The binder covers a surface of the ribonuclease P protein component where helices meet strands, and where arginines and lysines surround a few aromatic and aliphatic side chains. It is a helical minibinder of 87 residues.

Target sequence: MLAGAHRITTGDDYKLVVRRGVRVVGPHLVTYLRRNSDGVSVRFGFIVAKNVGDAVRRNRVRRRLKAASFDLLASTRPGTDVVIRALPSATNAPWSTLHTELAEALEKFQRTSGSSPAGKTQSSIRSAR

Starting binder: HPTMFDQLVEFLGTFSLKEFQSHAKGLVEIMKKNGFISEEFFEELMKSLKSEEIPKLIYEAFEKMSEKQLEKIFDEFMKYLLEENNQ

Here is the predicted structure of the unmutated complex.
């Protein structure tokens, strides 16, 4: 459902977001958010580690977070990278709870970043210097 | 730019104590397999994995490491956390 253009696919990109991103801590998810260098893409990455549960539980949480991310694409400002780390409690949360938690993290980030979605993408691209 | 120590500690600071403890074995094993801690300290850390002091012990070890060593730990810890994403 969530297309590859909207996924963070390299370990280096994951590291950048968790190192430099704004952090929103919730009861089921820790969300790391960063304006990316291209100013256009919206991309999601998922950390669902062994402490969350067995492989079946982790795959289910991963699928639910991908679905929530897909649903929230249209309300996410361009030029945003998001890494979502599931806490063990995520296995017992309803999908609607995970969706709301992610949506609130996105809204918090967009308020504090000051970016406007009104037909212009504000680029945060910094030249290498 | 923040040092690798600062960045790694900031990332790990988003973990609650319970969550940190659930991953502490992985961190300690990464440090040992790369030769960054002594056998004696490795054994001490392995006995302390569920201690409330385990983050402090690990951060004290990080303080003695070079930027390059800490970057290696960060890289391997991210791989450890992401290991199940590709299953």
């Amino acid at each position: 459902m969530l297309a590859g253009a909207h996924r963070i696919t390299t370990g280096d990109d994951y590291k950048l977001v968790v190192r430099r991103g704004v952090r929103v801590v919730g009861p089921h998810l820790v969300t790391y958010l960063r304006r990316n260098s291209d100013g256009v893409s919206v991309r999601f990455g998922f950390i669902v580690a062994k402490n969350v549960g067995d492989a079946v539980r982790r795959n289910r949480v991963r699928r639910r977070l991908k679905a929530a991310s897909f649903d929230l694409l249209a309300s996410t400002r361009p030029g945003t990278d998001v890494v979502i780390r599931a806490l063990p409690s995520a296995t017992n949360a309803p999908w609607s709870t995970l969706h709301t938690e992610l949506a609130e993290a996105l809204e918090k980030f967009q308020r504090t970043s000051g970016s406007s979605p009104a037909g212009k993408t504000q680029s945060s691209i910094r030249s290498a210097r | 730019h923040p040092t690798m120590f600062d960045q790694l500690v900031e990332f790990l600071g988003t973990f609650s104590l319970k969550e940190f403890q659930s991953h502490a074995k992985g961190l300690v094993e990464i440090m040992k397999k790369n030769g960054f801690i002594s056998e004696e300290f490795f054994e001490e850390l392995m006995k302390s994995l569920k201690s409330e002091e385990i983050p402090k012990l690990i951060y004290e070890a990080f303080e003695k490491m070079s930027e390059k060593q800490l970057e290696k730990i960060f890289d391997e810890f991210m791989k450890y956390l992401l290991e199940e994403n590709n299953q």

At the start, the binder's first and fifth helices lie against target Tyr14, Lys15, Val18, Arg19 and Tyr32, while its second helix reaches target Asn51 and Arg85. Every structure and change in binding here is predicted, not measured. Replacements are always in the binder, and each mutant is built on and compared with the reference, the best design so far.

## Mutant 1: Ser22Ala

If the binder is given Ser22Ala, it is predicted to bind the target about as well as before. Ser22, in the second helix, hydrogen-bonds to target Asn51, which alanine only grazes. The hydroxyl therefore seems to contribute little, and the starting design remains the reference.

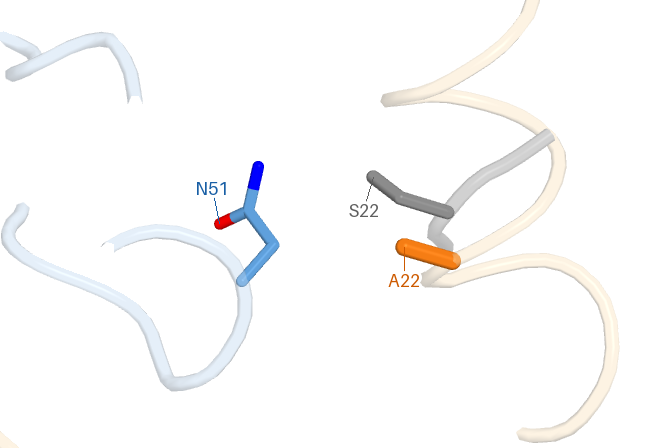
Ser22Ala beside target Asn51, with the old side chain in gray, the new one in orange and target residues in blue. Each close-up shows one of several predicted models, with close polar atoms joined by dashes; the text follows the consensus of the predictions, so the two can differ.

## Mutant 2: Phe15Trp, Glu19Lys, Phe74Met

Against the reference, the combination of Phe15Trp, Glu19Lys and Phe74Met loses heavily on predicted binding. Originally, loop residue Phe15 rests against target Arg85, Glu19 forms a salt bridge with it, and Phe74 covers target Val18 and Arg19. The mutant cannot be placed reliably. Lysine may repel Arg85, but no single replacement can be blamed.

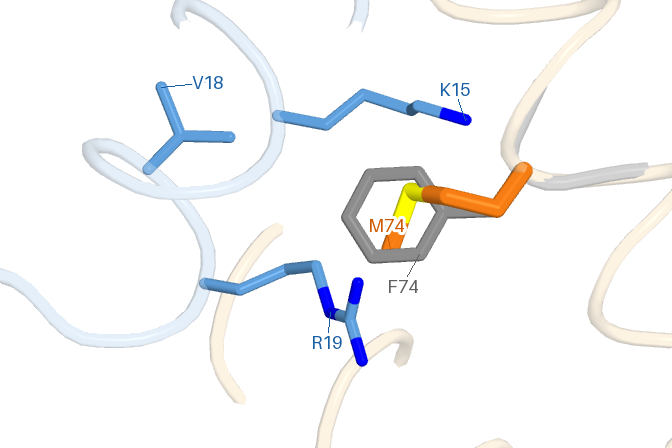
Phe74Met near target Lys15, Val18 and Arg19, with the mutant laid onto the earlier design's pose.

## Mutant 3: Met78Trp

With Met78Trp applied, binding is predicted to be greatly reduced. Met78, in the fifth helix, nestles among target Tyr14, Lys15 and Val18. The tryptophan's contacts are uncertain, but a large, rigid ring plausibly cannot fit where flexible methionine does.

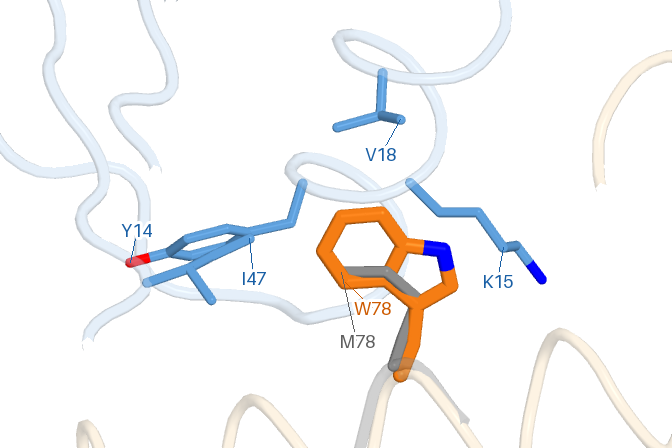
Met78Trp with target Tyr14, Lys15, Val18 and Ile47.

## Mutant 4: Asn85Val

Given Asn85Val, the binder is expected to bind much as before. Asn85, in the binder's tail, hydrogen-bonds to the backbone of target Phe46, whereas valine makes no lasting contact. That bond appears dispensable, but with nothing gained, asparagine stays.

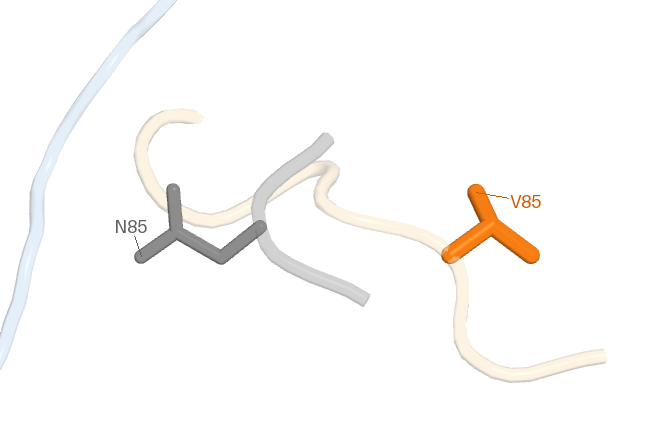
Asn85Val, with the old binder laid onto the new pose and no target residue close enough to draw.

## Mutant 5: Leu81Met

Against the reference, Leu81Met is expected to lose on binding. Leu81, in the fifth helix, only brushes target Ile47 and Ala49, and the mutant has no dependable modelled position. Such light contacts do not explain the loss.

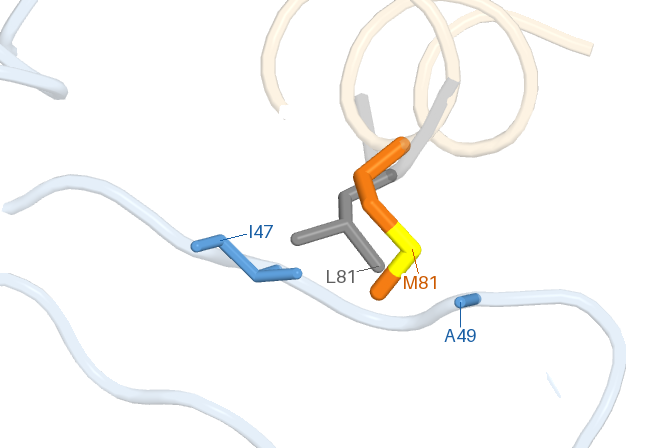
Leu81Met beside target Ile47 and Ala49.

## Mutant 6: His23Leu

With His23Leu applied, modelled binding is maintained. His23, in the second helix, both touches and hydrogen-bonds to target Asn51. Leucine keeps the touch without the bond, while binder Glu19 gains a hydrogen bond to Asn51, which may compensate. The reference is unchanged.

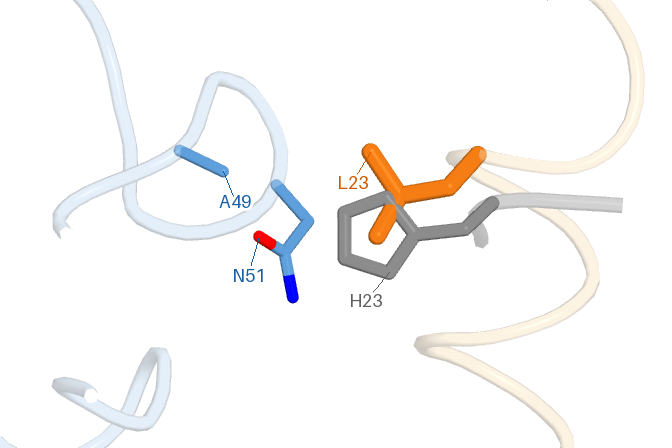
His23Leu with target Ala49 and Asn51.

## Mutant 7: Ser22Arg

If the binder is given Ser22Arg, it is expected to bind far worse. The serine that bonds to target Asn51 is gone, and no trustworthy arrangement emerges for arginine. Since alanine is tolerated here, the probable cause is added bulk or positive charge against a basic surface, rather than the missing bond.

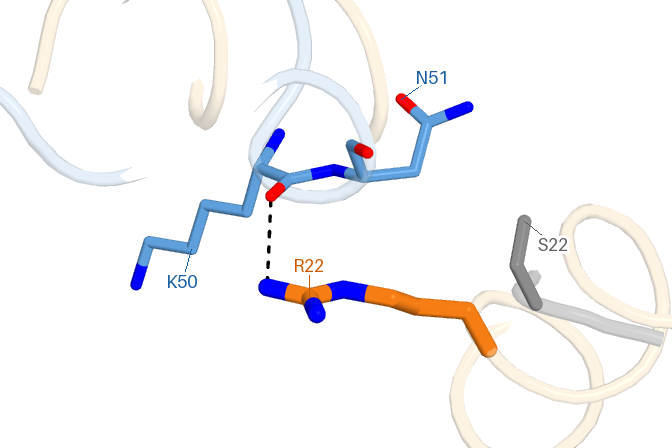
Ser22Arg near target Lys50 and Asn51.

## Mutant 8: Phe74Trp

Set against the reference, Phe74Trp is predicted to lose on binding. Phe74, in the fifth helix, lies over target Val18 and Arg19. Where tryptophan would settle is unclear. It is still aromatic, so the loss suggests that ring size and shape matter here.

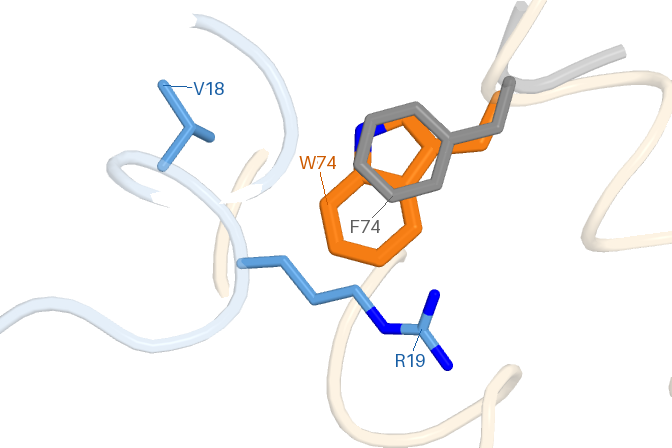
Phe74Trp with target Val18 and Arg19.

## Mutant 9: Glu83Ser

With Glu83Ser applied, predicted binding holds about level. Glu83, in the tail, hardly reaches target Lys50, and serine finds no steady partner. There seems to be little to lose, and the reference keeps its glutamate.

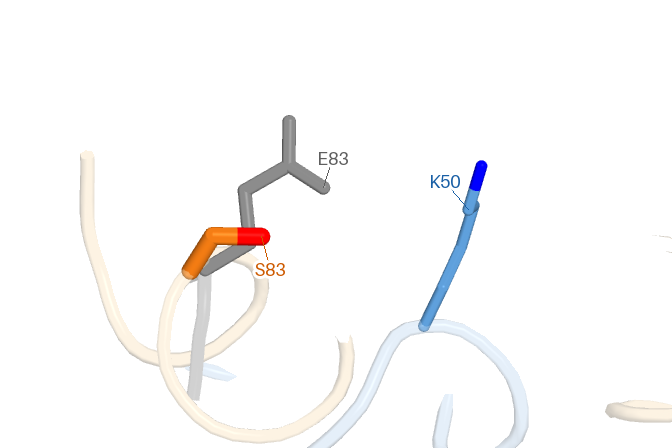
Glu83Ser near target Lys50.

## Mutant 10: Glu10Asp, Phe15Arg, Glu19Lys

Given Glu10Asp, Phe15Arg and Glu19Lys together, the binder is predicted to bind far worse. In the reference, Glu10 of the first helix pairs with target Arg23, while Phe15 and Glu19 engage target Arg85. The new contacts cannot be assigned with confidence. Positive charges near Arg85 are a reasonable suspect, and mutant 2 shares Glu19Lys, but that replacement is never tested alone.

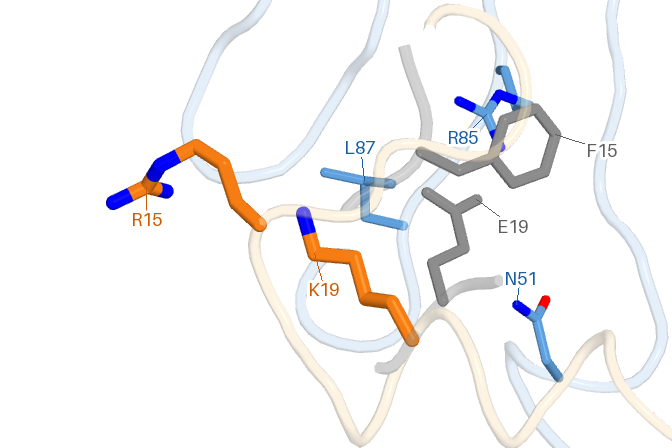
Glu19Lys and Phe15Arg with target Asn51, Arg85 and Leu87.

## Mutant 11: His1Glu

Against the reference, His1Glu roughly ties on computed binding. The N-terminal histidine just skims target Arg20. Glutamate forms a salt bridge with it, and binder Asn85 gains a hydrogen bond to target Arg62. Perhaps a chain end is too mobile for its bridge to count for much. The replacement is not kept.

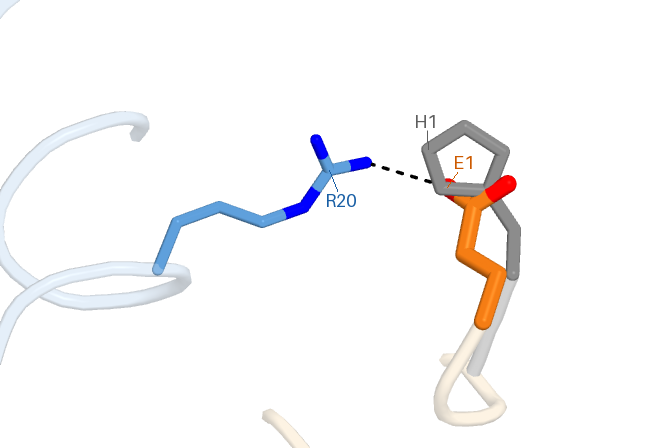
His1Glu beside target Arg20.

## Mutant 12: Gln7Asp

With Gln7Asp applied, binding is predicted to be enhanced. Gln7, in the first helix, hydrogen-bonds to target Arg19. Aspartate sits against that arginine and forms salt bridges with both it and target Arg20. A negative charge held on a helix apparently suits these basic neighbours better than a neutral amide does. This mutant becomes the reference.

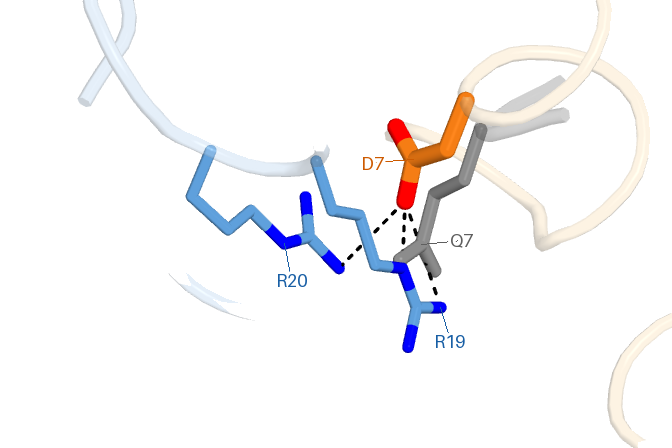
Gln7Asp with target Arg19 and Arg20.

## Mutant 13: Glu84Asp

If the binder is now given Glu84Asp, it is predicted to bind better. In the current reference, tail residue Glu84 leans on target Lys50 and pairs with its charge. The shorter aspartate bridges to target Arg58 and Arg62 instead.

Its neighbours adjust too: binder Glu83 takes over the bridge to target Lys50, binder Leu82 meets target Ile47, and binder Asn85 hydrogen-bonds to target Tyr14. The gain may come from this whole stretch fitting better. Glu84Asp is carried forward.

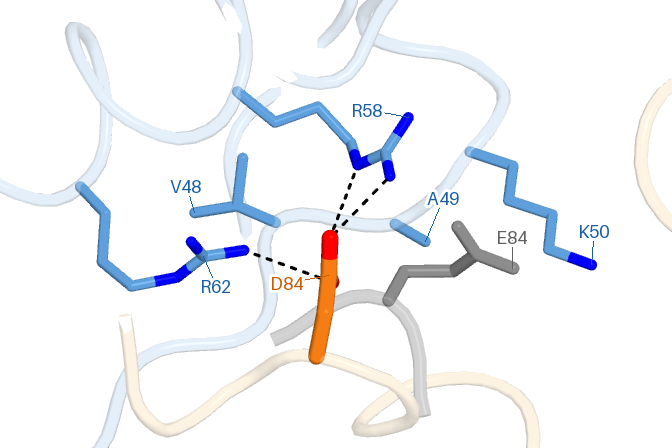
Glu84Asp with target Val48, Ala49, Lys50, Arg58 and Arg62.

## Mutant 14: Asn85Leu

Against the new reference, Asn85Leu roughly ties on predicted binding. A hydrogen bond to target Tyr14 gives way to nonpolar contact with the same residue. As with valine earlier, this tail position seems undemanding, and asparagine is retained.

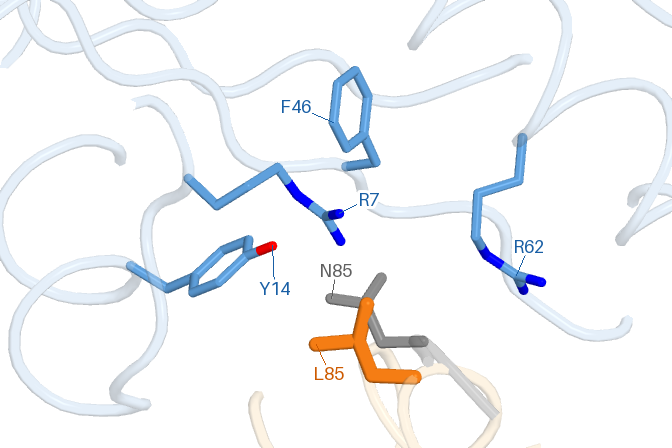
Asn85Leu with target Arg7, Tyr14, Phe46 and Arg62.

## Mutant 15: Glu71Asp

With Glu71Asp applied, binding is expected to improve. Either acid at this fifth-helix position forms a salt bridge with target Lys15. Elsewhere, binder Leu82 loses contact with target Ile47, and binder Asp84 loses its bridge to target Arg62. The contacts do not account for the gain, although a shorter side chain may give up less freedom on pairing. Glu71Asp joins the reference.

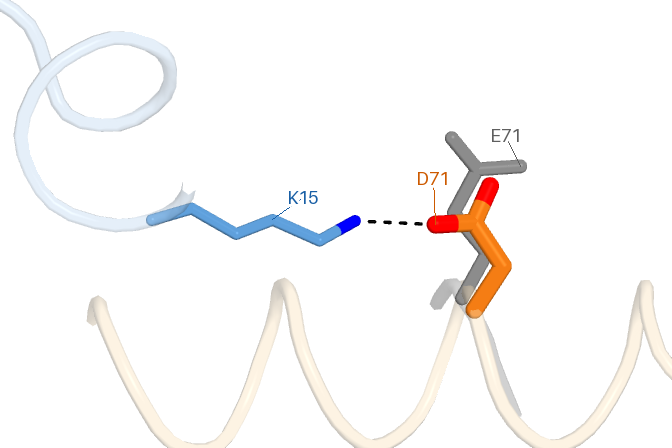
Glu71Asp beside target Lys15.

## Mutant 16: Thr3Ser, Asp6Glu, Pro55Arg

Given Thr3Ser, Asp6Glu and Pro55Arg together, the binder is predicted to bind better. These lie in the N-terminal loop, first helix and fourth helix respectively, and none holds a contact with the target before or after. An effect on the binder's own fold is possible, but the credit cannot be divided. All three are kept.

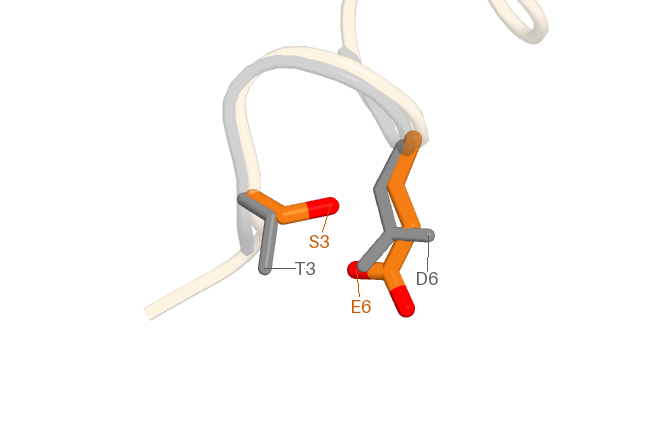
Thr3Ser and Asp6Glu, with no target residue close enough to draw.

## What the predictions favor

Mutant 16 is the best design overall and is predicted to bind far better than the start, with a confidently modelled interface. It carries Thr3Ser, Asp6Glu, Gln7Asp, Pro55Arg, Glu71Asp and Glu84Asp.

Final binder: HPSMFEDLVEFLGTFSLKEFQSHAKGLVEIMKKNGFISEEFFEELMKSLKSEEIRKLIYEAFEKMSEKQLDKIFDEFMKYLLEDNNQ

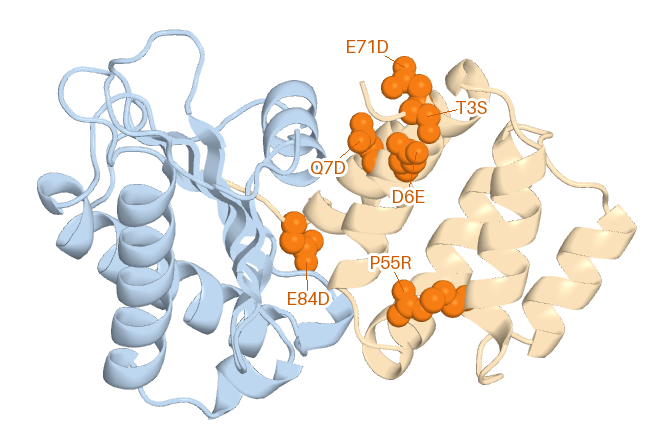
The whole final complex, with the target in pale blue, the binder in pale orange and side chains that differ from the start as orange spheres.

The predictions favor acidic side chains facing the target's basic ones. Aspartate is preferred at binder position 7, opposite target Arg19 and Arg20, at 71, opposite target Lys15, and at 84, opposite target Arg58. At the last two it outranks glutamate, so reach appears to matter as well as charge. Binder Glu10, Glu19, Asp75 and Glu83 extend the pattern, pairing with target Arg23, Arg85, Lys15 and Lys50 respectively.

Between these charges, the models favor closely fitting nonpolar side chains. Binder Phe11, Phe74, Met78 and Leu82 cover the patch formed by target Tyr14, Val18, Tyr32 and Ile47. Nearby, binder Phe15 rests on target Arg85, and binder Thr14 hydrogen-bonds to target Tyr32 and Arg85. Of these, only positions 74 and 78 are tested singly, so the case for the others rests mainly on modelled contacts.

Binder positions 22, 23 and 85 can give up their hydrogen bonds at little predicted cost. The changes to avoid are tryptophan at 74 or 78, methionine at 81, arginine at 22 and, on the evidence of combined replacements only, positive charge at 15 or 19, facing target Arg85.